How can a small helical protein hold a surface where oily and charged side chains sit side by side? Covering the oily ones shelters them from water, but covering a charge costs energy unless the binder supplies a partner. The site here poses that problem with a helix of mixed polarity and neighboring loops bearing isoleucines, phenylalanines and charged residues. It belongs to a tRNA-specific adenosine deaminase from candidate division CPR1 bacterium ADurb.Bin160, and the sequence may cover only one domain.

Target: MINFKQNHILKLAIQEAEKSNYKQKLGAVIFDKKIIISSGHNTHSSKRKKLHPQFQKWNGSIHAEVDAIIRARKELKGCSLLVVRLNNKSEIRLAKPCKECMKYILYVGIKKIYYSSNKFPFIEKINMKNIW

Starting binder, a 94-residue minibinder: EMSPQEKFRKKFKASEKEFRKFLREQIEASKKEHGGPLTLFQMENLMFLIFVALGFSLKQFDNALAKFRKKAGGSMSDKEFENFMVEQFKLLTQ

Every structure and every effect on binding below is computed, and none is measured. Each step makes one change to the reference, the best design so far, which is initially the starting binder.

Problem 1. Evaluate how Gln5Pro, in the binder's first helix, compares with the reference.

Solution. It probably underperforms the reference. Gln5 lies against target Glu91 and Phe122 and hydrogen-bonds to the backbone of Ile92. Proline keeps only the Glu91 contact, as its ring lacks glutamine's reach and polar tip. Binder Gln26 newly meets target Phe120, which apparently does not compensate.

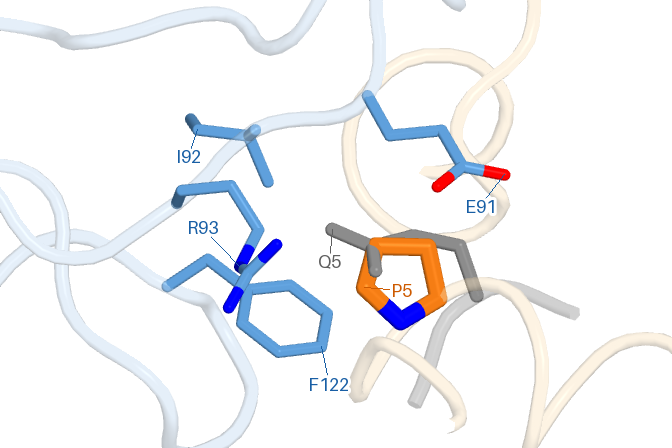
Gln5Pro beside target Glu91, Ile92, Arg93 and Phe122, with the old side chain gray, the new one orange and target residues blue. In every panel, a dashed line is a polar contact in that particular model; the text follows the consensus of the predictions, so the two can differ.

Problem 2. Is Leu58Asp, in the fourth helix, an upgrade?

Solution. No, it is a predicted downgrade. Leu58 spans Lys11, Ile14, Gln15 and Glu18 on the target helix. Aspartate forms a salt bridge with Lys11 and a hydrogen bond to Gln15, but leaves Ile14 and brings negative charge close to Glu18. Lost nonpolar contact and repulsion plausibly outweigh the new bonds.

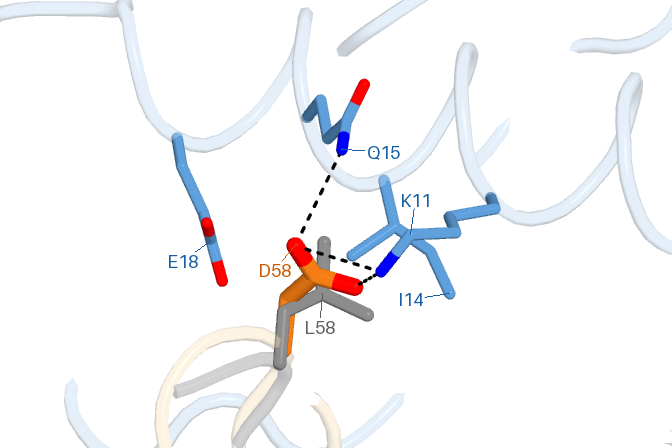
Leu58Asp with target Lys11, Ile14, Gln15 and Glu18.

Problem 3. Should I be worried or hopeful about Gln5Arg?

Solution. Worried, since binding is predicted to worsen greatly. Arginine keeps the hydrogen bond to the target backbone at Ile92 and adds others at Ser117 and Phe122. However, it leaves Glu91, as do binder Ser3 and Arg9, while Pro4 loses Phe122. The longer side chain seems to win its bonds at its neighbors' expense.

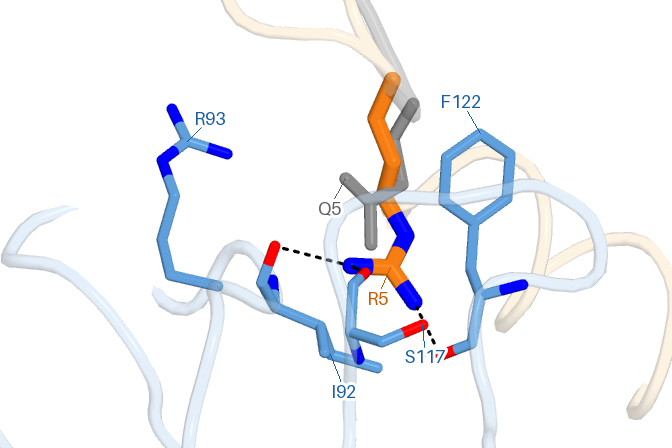
Gln5Arg with target Ile92, Arg93, Ser117 and Phe122, the old binder laid onto the new pose.

Problem 4. My colleague asks whether Leu58His binds more poorly or more strongly than the reference. What is your opinion?

Solution. It is expected to bind much more poorly. The variant cannot be placed reliably on the target, so its contacts are unknown. A flat, polar ring may be a poor substitute for leucine's branched hydrocarbon beside target Ile14.

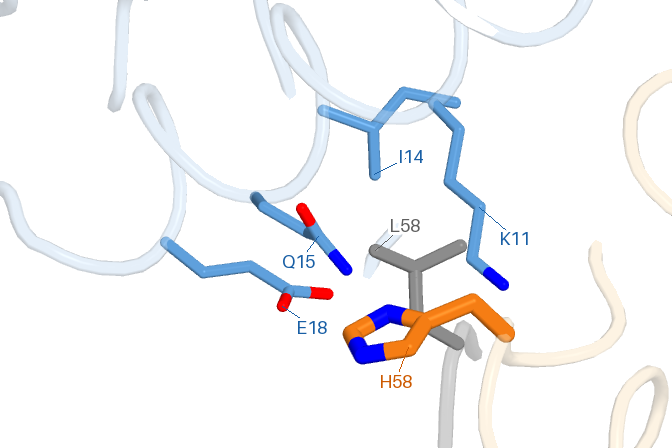
Leu58His with target Lys11, Ile14, Gln15 and Glu18.

Problem 5. If we swap in Leu58Arg, does the binder hold the target any differently?

Solution. Yes, its predicted hold is far weaker. Arginine still reaches target Lys11 and Gln15 and makes a salt bridge with Glu18, but it abandons Ile14. Both charges have now lost ground here, which suggests that nonpolar fit matters more than an ion pair.

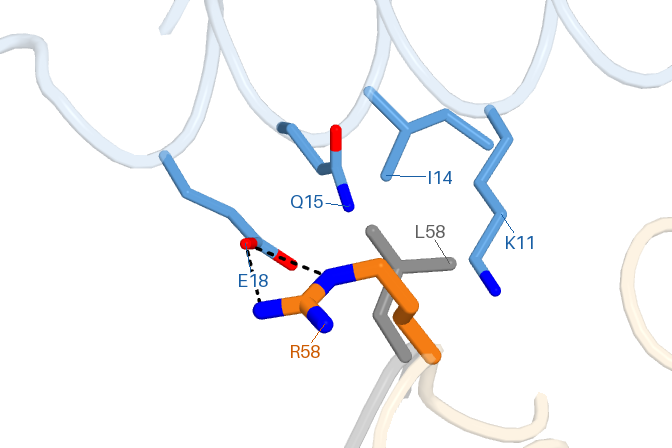
Leu58Arg with target Lys11, Ile14, Gln15 and Glu18.

Problem 6. Evaluate Phe48Tyr, in the third helix, against the reference.

Solution. It probably underperforms by a wide margin. Both rings rest against target Asn7, Leu10 and Lys11, so the contacts do not explain the drop. The added hydroxyl may be crowded, or shut away from water without a partner.

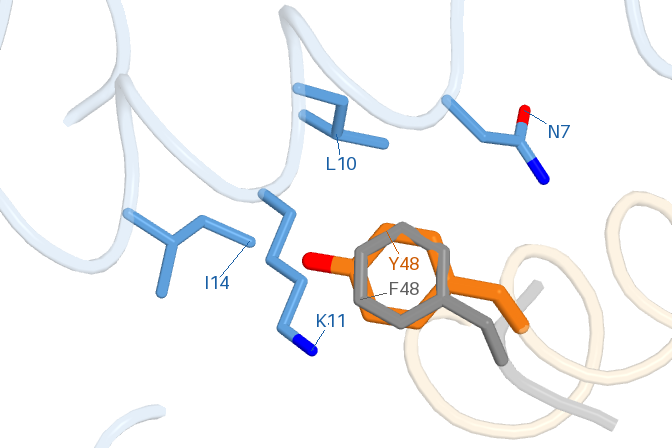
Phe48Tyr with target Asn7, Leu10, Lys11 and Ile14.

Problem 7. Is Ala53Tyr, also in the third helix, an upgrade?

Solution. Yes, it is a predicted upgrade and becomes the reference. Alanine's methyl group touches target Phe120 and Phe122. Tyrosine keeps both and extends to Met1 and Ile2, while binder Val52 takes over from Leu49 against Ile2. The larger side chain likely fills spare room among these nonpolar loop residues.

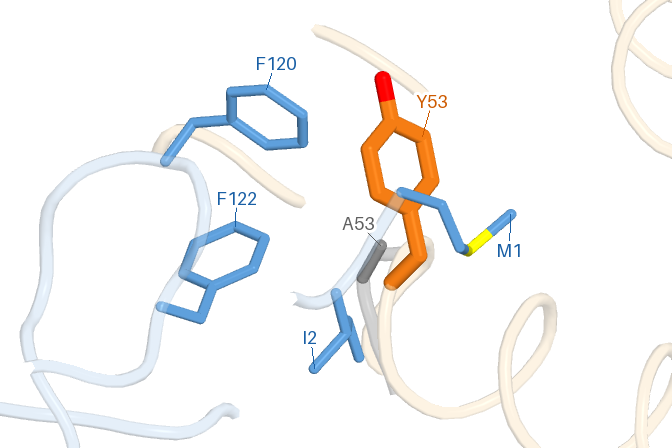
Ala53Tyr with target Met1, Ile2, Phe120 and Phe122.

Problem 8. Should I be worried or hopeful about Glu33Ala, in the second helix?

Solution. Neither, as predicted binding stays about level, and the reference stands. Glu33 forms a salt bridge with target Lys5 in the starting binder but only grazes it in the current reference. Alanine makes no lasting contact, and apparently little is lost.

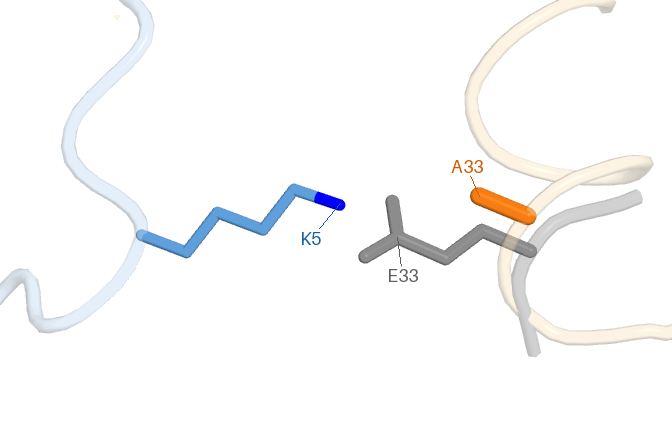
Glu33Ala with target Lys5.

Problem 9. My colleague wonders whether Val52Leu, in the third helix, weakens or strengthens binding. What do you think?

Solution. It is predicted to weaken binding sharply. Val52 nestles among target Ile2, Ile14 and Ile92. Leucine keeps these and adds Leu10, but neighboring binder Tyr53 loses Met1 and Ile2. The space may already be full, so that extra bulk disturbs the fit next door.

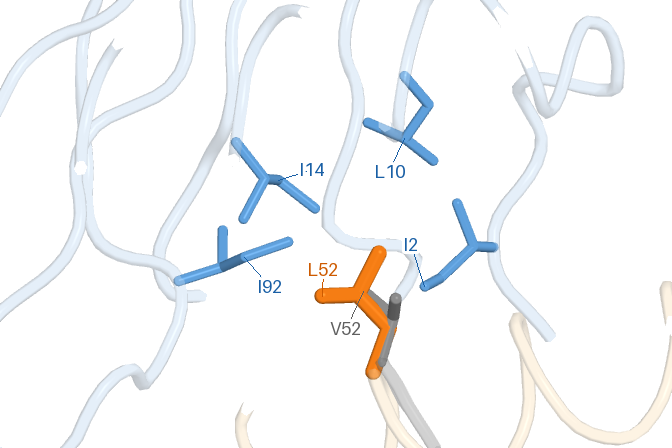
Val52Leu with target Ile2, Leu10, Ile14 and Ile92.

Problem 10. If we swap in Glu6Met, in the first helix, does the hold change?

Solution. Not really; the modelled hold is much the same, and Glu6 stays. Glutamate only brushes target Lys89 and Glu91, and methionine only brushes Glu91. The position seems too peripheral for this exchange of charge for hydrocarbon to matter.

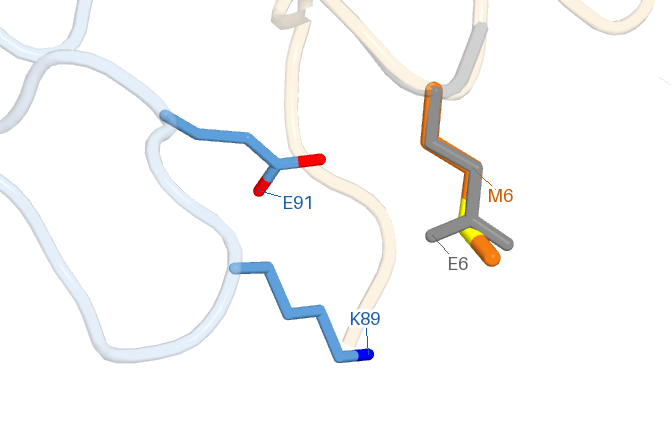
Glu6Met with target Lys89 and Glu91.

Problem 11. Evaluate how Glu33Gln compares with the reference.

Solution. It probably underperforms the reference. Glutamine, like glutamate, only skims target Lys5. Lost charge is an unconvincing cause, because alanine is tolerated. Binder Leu49 replaces Tyr53 against target Ile2, but the contacts offer no clear explanation.

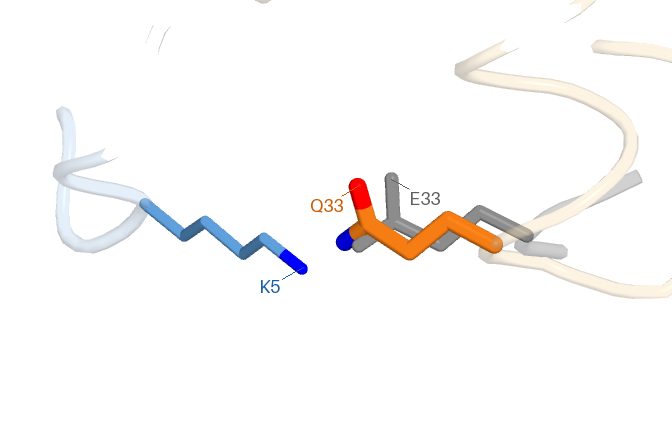
Glu33Gln with target Lys5.

Problem 12. Is Leu58Val an upgrade?

Solution. No, it is an expected downgrade. Valine retains all of leucine's partners and adds a backbone hydrogen bond with target Glu18. Elsewhere, binder Phe61 gains target Lys11 and Tyr53 loses Ile2. Being nonpolar is apparently not enough, perhaps because valine is shorter and less suited to a helix.

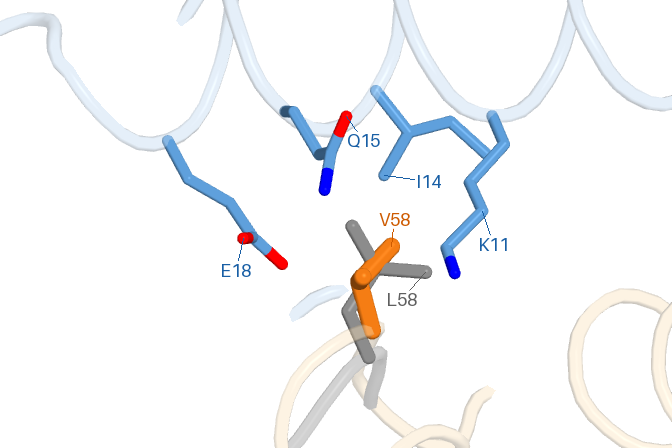
Leu58Val with target Lys11, Ile14, Gln15 and Glu18.

Problem 13. Should I be worried or hopeful about Arg9Pro, in the first helix?

Solution. Worried, because predicted binding falls steeply. Arg9 forms a salt bridge with target Glu91, whereas the variant finds no trustworthy placement. Proline both removes the charge and tends to kink a helix, and this step cannot separate the two effects.

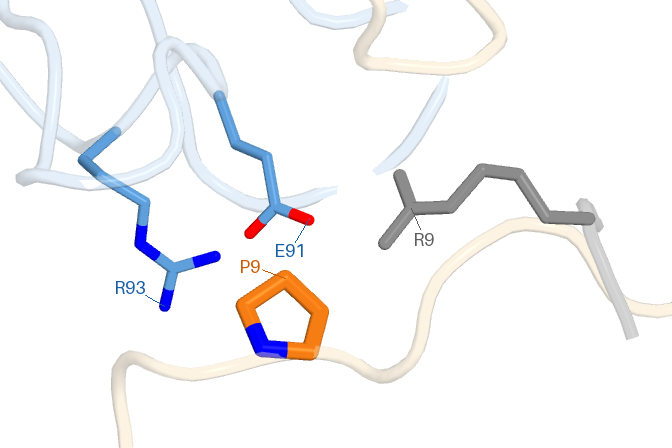
Arg9Pro with target Glu91 and Arg93, the variant laid onto the earlier design's pose.

Problem 14. A colleague wants an opinion: does Leu58Gln bind more poorly or more strongly than the reference?

Solution. It is computed to bind far more poorly. Leucine's close contacts fade to glancing ones with target Lys11, Ile14 and Glu18, and Gln15 is lost. Farther away, binder Phe8 leaves target Phe122 and Val52 leaves Ile2. Glutamine is near leucine in size, so its polar amide is a likely culprit.

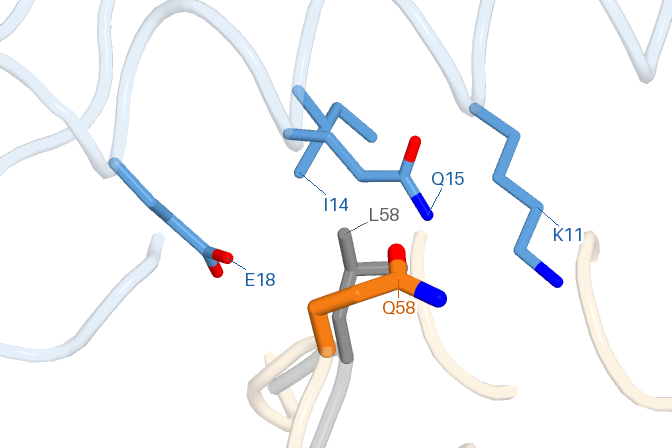
Leu58Gln with target Lys11, Ile14, Gln15 and Glu18.

Problem 15. If we swap Leu58Arg into the present, Tyr53-bearing reference, is the hold any different?

Solution. Yes, the predicted hold is again far weaker. Arginine touches target Gln15 and pairs with Glu18, but now misses Lys11 as well as Ile14. Contacts around target Met1 and Ile2 also reshuffle. In neither background does the salt bridge appear to make up for leucine.

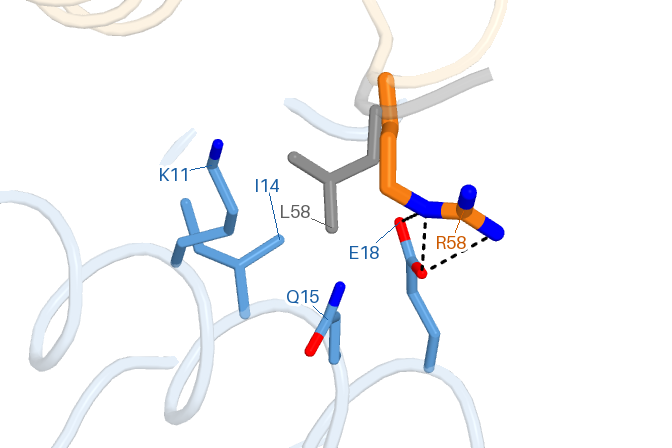
Leu58Arg in the Tyr53 background, with target Lys11, Ile14, Gln15 and Glu18.

Problem 16. Evaluate Phe48Lys against the reference.

Solution. It probably falls far short. The ring that covers target Asn7, Leu10 and Lys11 is gone, and no dependable bound arrangement emerges. Lysine would presumably put positive charge beside oily Leu10 and like-charged Lys11. Together with the tyrosine result, this suggests that the position needs a wholly nonpolar side chain.

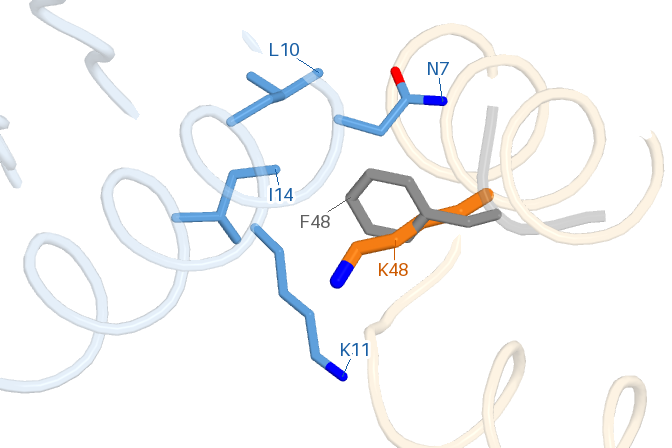
Phe48Lys with target Asn7, Leu10, Lys11 and Ile14.

Problem 17. Is Tyr53Met an upgrade?

Solution. Yes, it is a predicted upgrade and becomes the reference. Methionine keeps target Ile2 and Phe120 but releases Met1 and Phe122. Binder Phe8 also leaves Phe122, and Asn45 gives up a hydrogen bond to target Asn7, though its backbone still makes one. These losses do not explain a gain. Possibly a flexible chain, still longer than alanine, settles here more comfortably than a rigid ring.

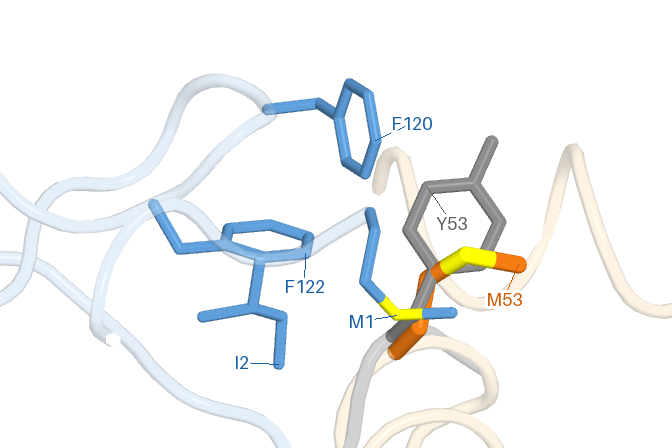
Tyr53Met with target Met1, Ile2, Phe120 and Phe122.

The best design overall differs from the start only by Ala53Met, reached by way of tyrosine. Its interface is modelled with confidence, and it is predicted to bind far better than the starting binder.

Final binder: EMSPQEKFRKKFKASEKEFRKFLREQIEASKKEHGGPLTLFQMENLMFLIFVMLGFSLKQFDNALAKFRKKAGGSMSDKEFENFMVEQFKLLTQ

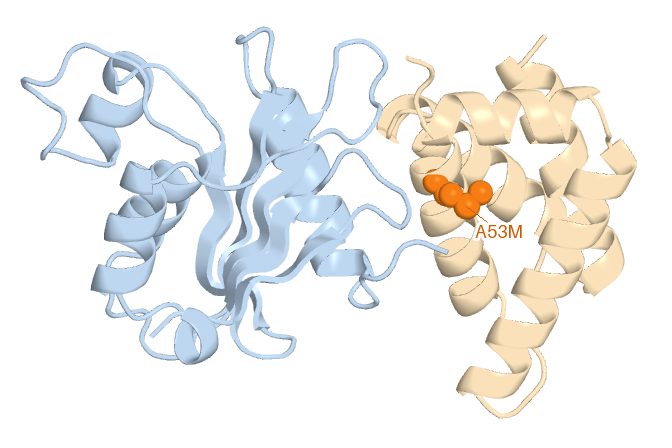
The final complex, with the target pale blue, the binder pale orange and the changed side chain, Met53, as orange spheres.

For this target, the predictions favor a closely fitted nonpolar center. On the binder, that means phenylalanine at 48 over target Asn7, Leu10 and Lys11, compact valine at 52 among Ile2, Ile14 and Ile92, and leucine at 58 against Ile14 and its polar neighbors. Position 53, facing Ile2 and Phe120, is the only one where changes help. It prefers more reach than alanine offers, with methionine ahead of tyrosine.

Around that center, the predictions favor keeping binder Gln5 bonded to the backbone of target Ile92 and Arg9 paired with Glu91. Binder Pro4 and Phe8 cover the target's loop phenylalanines and Asp62 pairs with Lys11, though none of these is tested. The edge is more forgiving, accepting methionine at 6 and alanine at 33, but not glutamine at 33.

The changes to avoid are polar or charged groups at 48 and 58, a shorter side chain at 58, extra bulk at 52, arginine at 5, and proline at 5 or 9. In these models, a new salt bridge or hydrogen bond does not pay for disturbing a fit that is already good.